# Fitting a nanobody to a short-chain dehydrogenase/reductase

A surface that mixes charged and polar side chains with a few nonpolar ones poses a chemical problem: a binder must cover the greasy parts while replacing the hydrogen bonds that polar groups lose with water. Here that surface spans helices, strands and loops of a short-chain dehydrogenase/reductase from Bacilli, and the binder is a nanobody.

Target sequence: MKPLSDATILITGATDGLGKMTAERFAKQGARVLLHGRNKEKGTQVLEEIKQTTNNQNIAYFNGDFSSLSSVAELSEQIISNDERLDILINNVGIGGGPRSKDEREISQDGFELRWAVNYLAQVLLTKKLLPIINEGARIINIASVGQSPIDFDDLKMEKIMMGTWHTLEAN

Starting nanobody: QVQLVESGGGLVQPGRSLRLSCAASGYTISNYYMAWYRQAPGKQRELVASIGVFGKTKYADSVKGRFTISRDNGKNTVYLQMNSLKPEDTAVYYCNVDNDNYWGQGTQVTVSS

Predicted starting complex, target first:
């Protein structure tokens, strides 16, 4: 794998929590970091914050709502239009299906159960749409649900784009 | 509120040059993919040129080598330098941010002898 300072990394759900922390650590190491979030105002704020705190100007923000497949398709087109090739894709967006409500399942803009749409369909669609710009030997990292540890950058074990990552998510 | 104001259009003879400007307010253009589109009467709006967040540019085949997109972050402005203008370049030219559905008034470019 090339040095992180030469890598381009897309992190979804990068405007708070684990995603933001991961983005900051990659940026501090000199990587080109593409941030994703669903709130454009927040995302722009985080973009400027990371540039300032890491002194790394190679940061970009892309907006998309994973509850809408058309929004995910638009997001993929914006990323592709910037003509950036990806070395690492970190799929970090996820919503919990907490016992918040005993009501009927929540429904996405496309008519799918909401957790399924956000946690699975949107990520599959994004990954498939971005394949043309994903470098040979790139890594796709899928973050498990809430409570996962920060990513150990020294333990990134996936060496190429594989349906195996996607297949593993299906088995779960 | 975000506003994009296009300017610099006009009537010119074939072979001449124009520079279009797109002044932005309400956000910082260096953070966004920026593009110029054009629409001739009776035709669909088409992408002319774009500049990515990291400065990579793309052009429609019909304008490659004649048009140059650039931006000045200090003035928060995107430019389209149009050289060697042809009658088929006649259109209303629009500036666009991040492929948004917002479209301003545009600026008319007419190339006629």
């Amino acid at each position: 794998m090339k040095p992180l300072s030469d890598a381009t990394i897309l992190i979804t759900g990068a405007t708070d929590g684990l995603g933001k922390m991961t983005a900051e650590r990659f940026a501090k190491q000199g990587a080109r970091v593409l941030l994703h979030g669903r709130n454009k105002e927040k995302g722009t704020q985080v973009l400027e914050e990371i540039k300032q705190t890491t002194n790394n100007q190679n940061i970009a923000y892309f907006n998309g709502d994973f509850s809408s497949l058309s929004s995910v398709a638009e997001l993929s087109e914006q990323i592709i239009s910037n003509d950036e090739r990806l070395d690492i894709l970190i799929n970090n967006v996820g919503i919990g299906g907490g016992p918040r409500s005993k009501d009927e399942r929540e429904i996405s803009q496309d008519g799918f159960e909401l957790r399924w749409a956000v946690n699975y369909l949107a990520q599959v669609l994004l990954t498939k749409k971005l394949l043309p710009i994903i470098n040979e030997g790139a890594r796709i990292i899928n973050i498990a649900s809430v409570g996962q540890s920060p990513i150990d950058f020294d333990d990134l074990k996936m060496e190429k784009i594989m349906m195996g990552t996607w297949h593993t998510l299906e088995a779960n | 509120q975000v506003q994009l104001v296009e300017s610099g259009g006009g009537l010119v003879q074939p072979g001449r040059s124009l520079r279009l400007s797109c002044a932005a307010s309400g956000y910082t253009i260096s953070n966004y993919y920026m593009a110029w589109y054009r629409q001739a009467p009776g035709k669909q709006r088409e992408l002319v040129a774009s500049i990515g967040v990291f400065g990579k540019t793309k052009y429609a085949d019909s304008v490659k080598g004649r048009f140059t997109i650039s931006r000045d972050n200090g003035k928060n402005t995107v430019y389209l330098q149009m050289n060697s203008l042809k009658p088929e370049d006649t259109a209303v030219y629009y500036c666009n941010v991040d492929n948004d559905n917002y479209w301003g008034q545009g600026t008319q470019v007419t190339v006629s002898s």

All structures and binding outcomes here are computed, not measured, and may be mistaken. Numbering runs sequentially along each chain, without an antibody scheme. Edits are always to the binder, and each mutant is made from and compared with the parent, the best design so far.

## Mutant 1

Problem: Y33 in CDR1 rests on target S81, and G52 in CDR2 grazes target N82. Is Y33→R/G52→S better, worse or a tie?

Solution: Better, by prediction, and both edits enter the parent. R33 hydrogen-bonds to the backbone of target S81 and lies against S81 and N82, while S52 settles against N82. Both polar side chains plausibly suit this polar helix end, but their contributions cannot be separated.

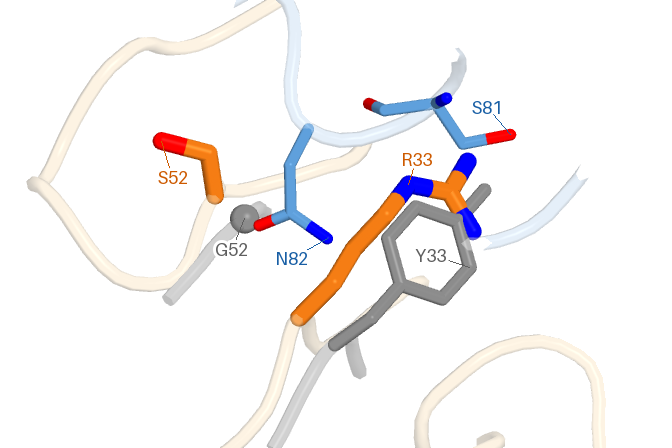
Y33→R/G52→S beside target S81 and N82, with old side chains gray, new ones orange and target residues blue. Dashes in these pictures mark polar contacts in a single prediction; the description keeps to bonds found in a majority of the models.

## Mutant 2

Problem: R33 touches target S81 and N82. V53 in CDR2 sits on target A60, with a backbone hydrogen bond to N82. How does R33→Q/V53→H compare with the parent?

Solution: It probably underperforms by a wide margin. No reliable binding arrangement emerges. Glutamine may lack arginine's reach, or histidine may crowd A60; either edit could be responsible.

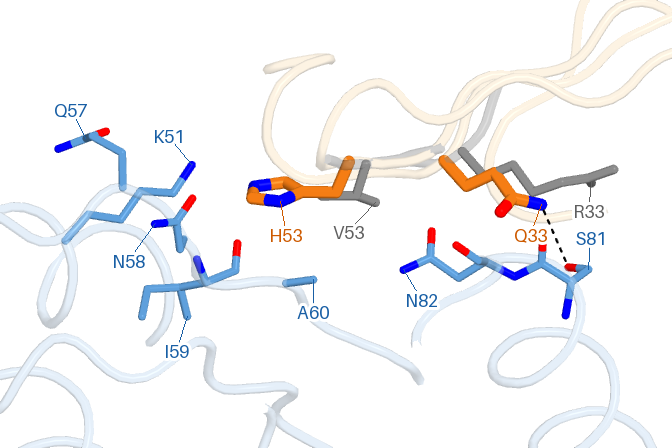
R33→Q/V53→H with nearby target residues including A60, S81 and N82.

## Mutant 3

Problem: N99 in CDR3 has no steady contact with the target. Is N99→L affinity-enhancing, affinity-reducing or neutral?

Solution: It is predicted to enhance affinity, and L99 is carried forward. Leucine leans on target Q78, probably covering the nonpolar stretch of that side chain.

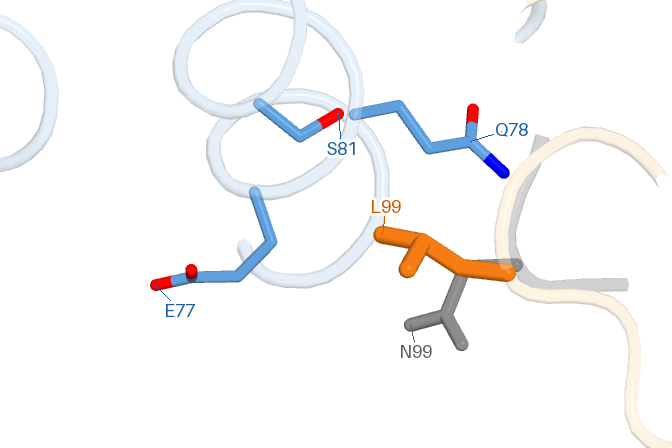
N99→L near target E77, Q78 and S81.

## Mutant 4

Problem: L99 lies against target Q78. Keep or toss L99→Q?

Solution: Toss, as predicted binding worsens. Yet Q99 touches target F62 and Q78 and makes a backbone hydrogen bond to Q78, while binder D100 gains a salt bridge to target K40. These contacts do not explain the decline, though burying a polar amide may carry a cost.

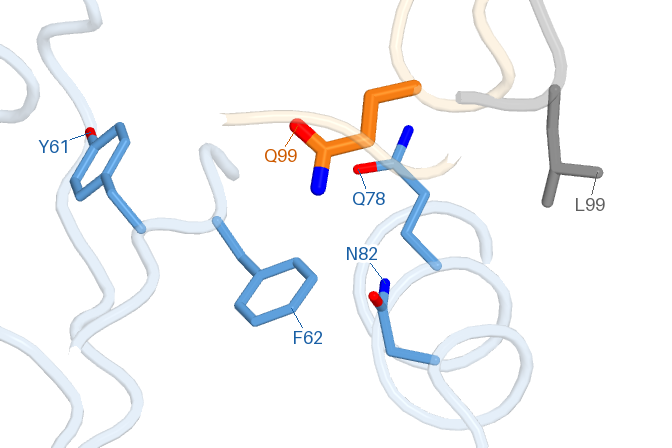
L99→Q near target Y61, F62, Q78 and N82, with the parent laid onto the new pose.

## Mutant 5

Problem: K56 in CDR2 hydrogen-bonds to the backbone of target D83 and forms a salt bridge with E84, close to the like-charged R32. D98 in CDR3 touches target Q78. Where does K56→Y/D98→S rank?

Solution: Far below the parent in predicted binding, with no dependable placement on the target. Tyrosine cannot keep the salt bridge, but this pair does not show which edit does the harm.

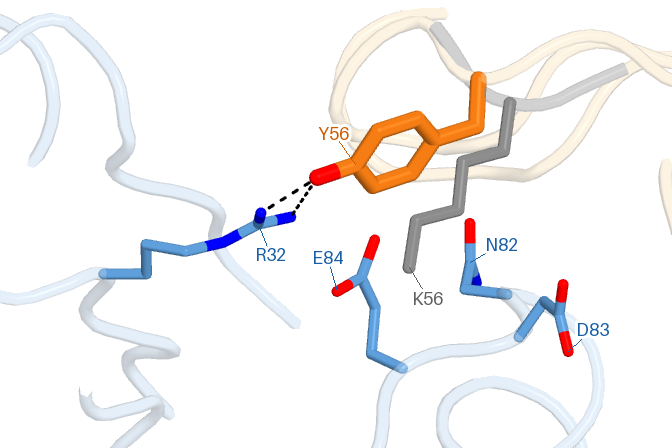
The K56→Y edit beside target R32, N82, D83 and E84.

## Mutant 6

Problem: D98 rests against target Q78. Is D98→R better, worse or a tie?

Solution: Much worse, by prediction, and the modelled complex is uncertain. Arginine may be too long here, and its positive charge may be unwelcome near target K40.

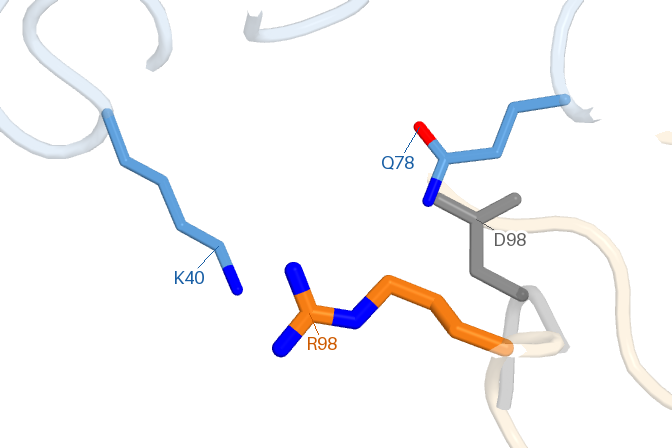
D98→R near target K40 and Q78, laid onto the parent's pose.

## Mutant 7

Problem: F54 in CDR2 nestles among target R32, L34, N58, I59, A60 and E84, while K56 pairs with E84. How does F54→A/K56→R compare with the parent?

Solution: It probably falls far short, and finds no convincing fit. Arginine keeps the charge whereas alanine removes a whole ring, making F54→A the likelier cause, though neither edit is isolated.

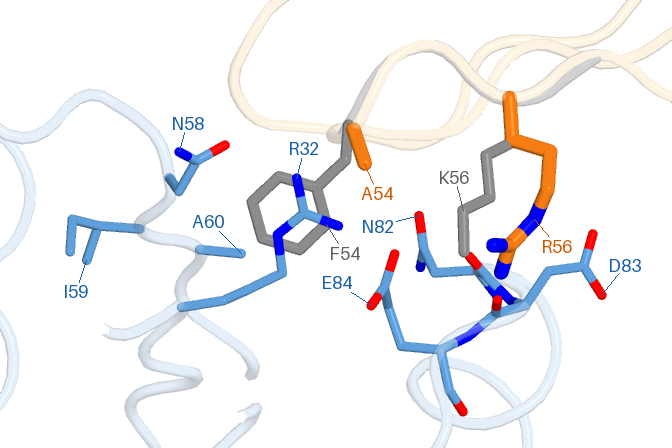
F54→A/K56→R near target R32, A60, D83 and E84, laid onto the parent's pose.

## Mutant 8

Problem: D98 contacts target Q78. Is D98→S alone affinity-enhancing, affinity-reducing or neutral?

Solution: Strongly affinity-reducing, in the model. S98 only brushes Q78. Binder Y32, V53 and L99 lose side-chain contact or packing with target K40, N82 and Q78 respectively, although binder D100 gains a salt bridge to K40. Serine may be too small to brace the loop. This edit could also account for mutant 5, leaving the effect of K56→Y unknown.

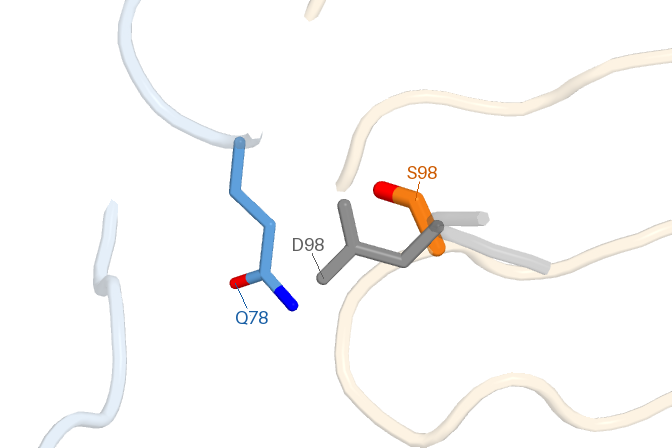
D98→S beside target Q78.

## Mutant 9

Problem: F54 covers target L34, I59, A60 and their polar neighbours. Keep or toss F54→H?

Solution: Toss; binding is expected to worsen greatly, and the binder's position becomes uncertain. Histidine is also a flat ring, but probably too small and polar for this patch.

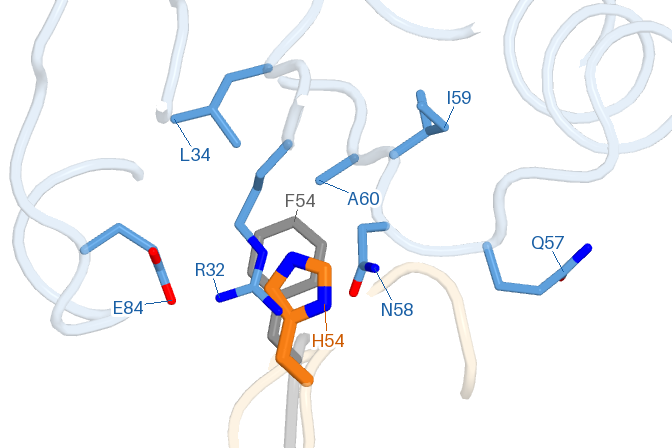
F54→H near target R32, L34, I59, A60 and E84, laid onto the parent's pose.

## Mutant 10

Problem: F54 reaches from target A60 to L34. Where does F54→T rank?

Solution: Far below the parent, by prediction, without a trustworthy complex. Threonine's short branch probably cannot span the surface that the ring covers.

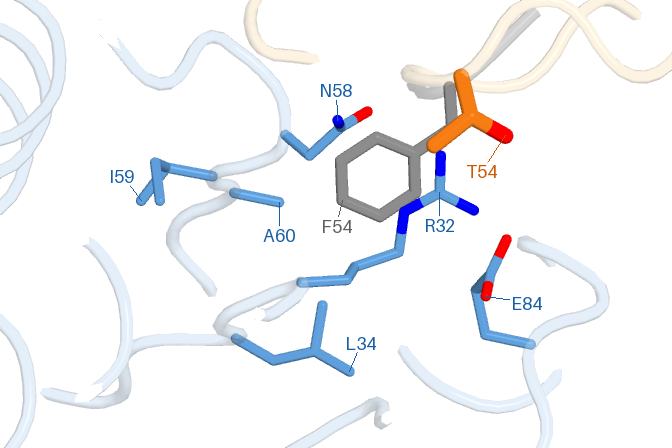
F54→T near target L34, I59 and A60, laid onto the parent's pose.

## Mutant 11

Problem: F54 sits against target L34 and I59, flanked by R32 and E84. Is F54→S better, worse or a tie?

Solution: Predicted to be much worse, with no settled binding mode. Serine offers almost no nonpolar surface and probably leaves the patch bare.

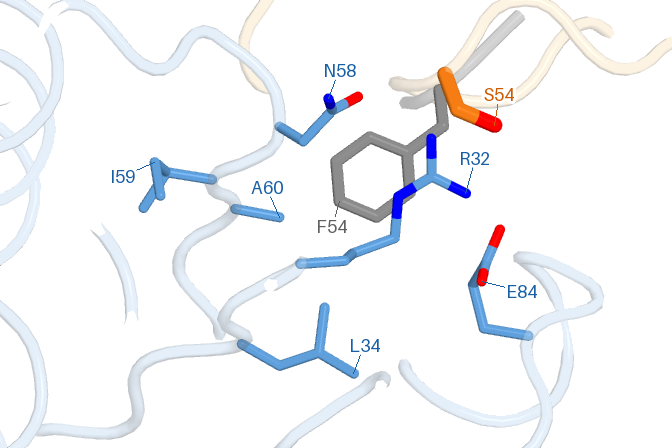
F54→S near target R32, L34, I59 and E84, laid onto the parent's pose.

## Mutant 12

Problem: N31 in CDR1 touches target L47 and hydrogen-bonds to E48 and K51. L99 leans on target Q78. How does N31→T/L99→I compare with the parent?

Solution: It probably underperforms badly. T31 keeps L47 but loses both hydrogen bonds, and I99, which branches closer to the backbone, scarcely reaches Q78. Binder D100 gains a salt bridge to target K40, apparently too little to compensate. Either edit could drive the loss.

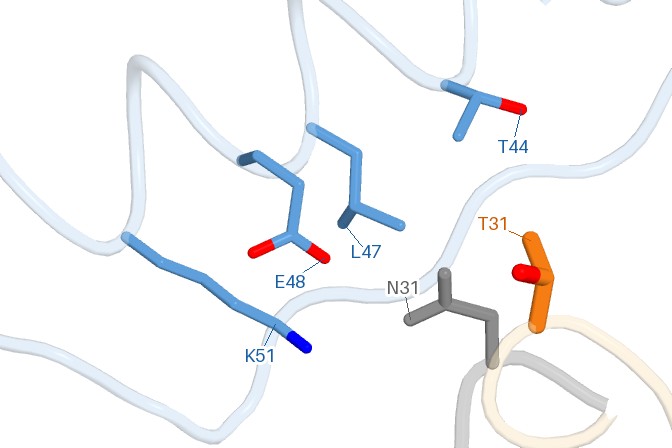
The N31→T edit beside target T44, L47, E48 and K51.

## Mutant 13

Problem: F54 also borders the polar target residues R32, N58 and E84. Is F54→N affinity-enhancing, affinity-reducing or neutral?

Solution: Sharply affinity-reducing, by prediction, and no arrangement is well supported. An amide could in principle bond to those neighbours, but seems a poor substitute for a broad hydrophobic face.

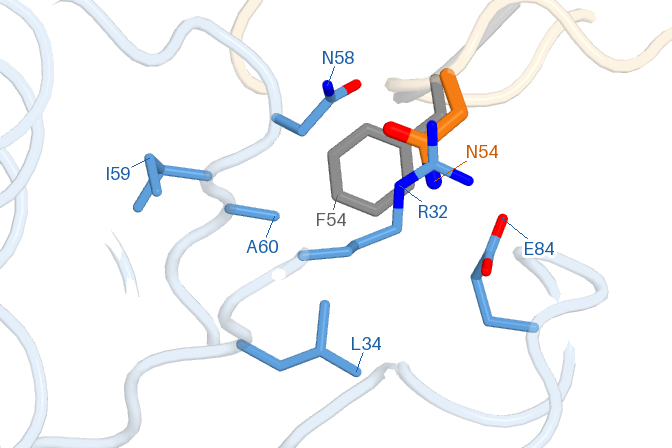
F54→N near target R32, L34, N58 and E84, laid onto the parent's pose.

## Mutant 14

Problem: N31 meets target L47 and bonds to E48 and K51. Keep or toss N31→Y?

Solution: Keep; predicted binding improves, and Y31 joins the parent. Tyrosine lies along target T44, L47 and E48 and still hydrogen-bonds to E48. Broader coverage of this helix probably outweighs losing the K51 bond and binder Y32's contact with target K40.

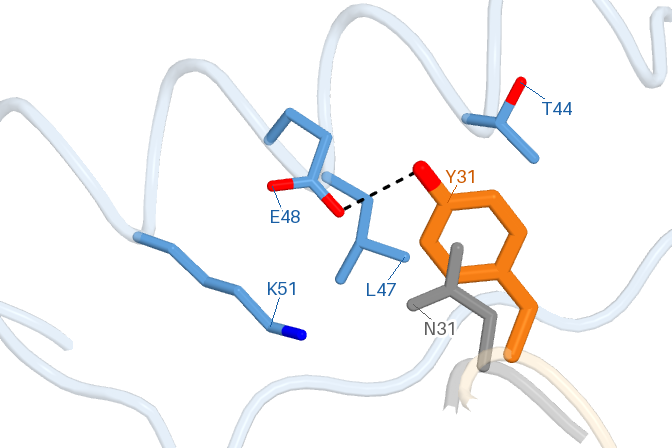
N31→Y beside target T44, L47, E48 and K51.

## Mutant 15

Problem: F54 is ringed by target R32, L34, N58, I59, A60 and E84. Where does F54→Y rank?

Solution: Far below the parent in the prediction, with no credible docking. Only a hydroxyl is added, which suggests that the ring's tip has no spare room or no suitable hydrogen-bond partner.

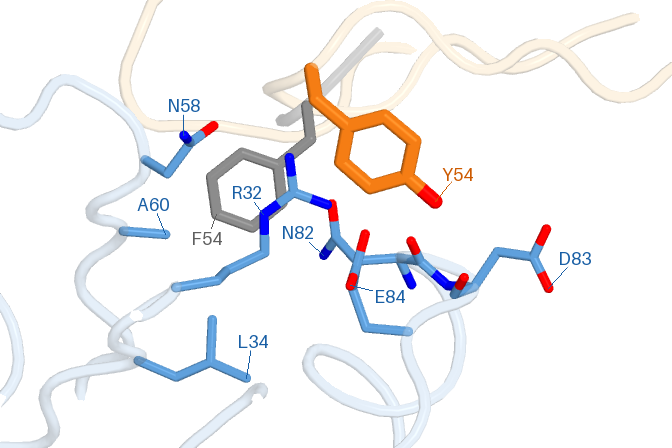
F54→Y near target R32, L34, N82, D83 and E84, laid onto the parent's pose.

## Mutant 16

Problem: D98 touches target Q78 and makes a backbone hydrogen bond to it. Is D98→N better, worse or a tie?

Solution: Better, by prediction, and N98 is kept. Both contacts persist, so they do not explain the gain. Asparagine, unlike serine or arginine, preserves aspartate's shape, and may be easier to bury without the charge.

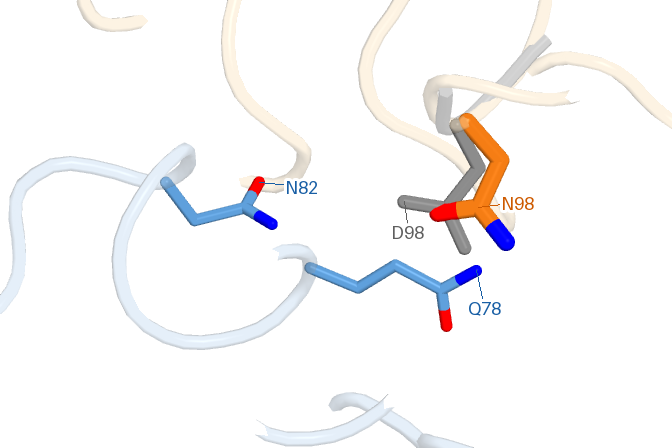
D98→N beside target Q78 and N82.

## What this target wants from a binder

Mutant 16 is the best design overall, carrying N31→Y/Y33→R/G52→S/D98→N/N99→L. It is predicted to bind far better than the start, with a confidently modelled interface.

Final nanobody: QVQLVESGGGLVQPGRSLRLSCAASGYTISYYRMAWYRQAPGKQRELVASISVFGKTKYADSVKGRFTISRDNGKNTVYLQMNSLKPEDTAVYYCNVNLDNYWGQGTQVTVSS

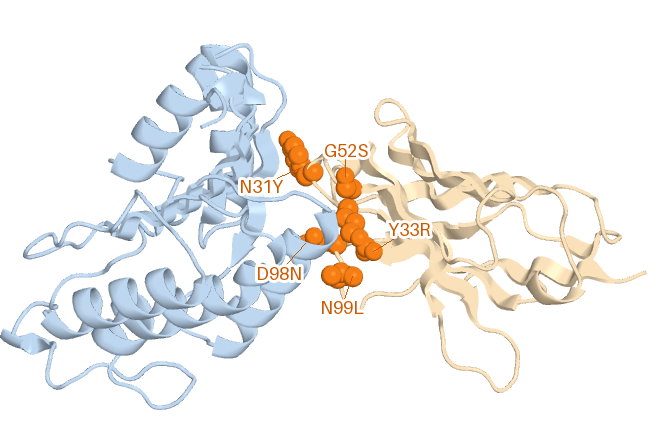
The final complex, with the target pale blue, the binder pale orange and side chains that differ from the start as orange spheres.

In CDR2, the predictions favor phenylalanine at 54, over target L34, I59 and A60; smaller or more polar replacements, even tyrosine, all fare far worse. Beside it, V53 covers target A60 and N82, S52 meets N82, and K56 and K58 form salt bridges with target E84 and D83. None of these four is tested alone, so their requirements are less certain.

In CDR1, the predictions favor tyrosine at 31, whose ring and hydroxyl suit the target helix bearing T44, L47 and E48. Y32 hydrogen-bonds to target K40 in the final model, and the long donor R33, introduced together with S52, reaches the backbone of target S81.

In CDR3, they favor a neutral, aspartate-sized amide at 98 against target Q78, and hydrophobic leucine at 99 against E77 and Q78. Avoid serine or arginine at 98 and polar amides at 99. Nor is a new salt bridge enough: binder D100 gains one with target K40 in mutants 4, 8 and 12, and each is predicted to bind worse than its parent.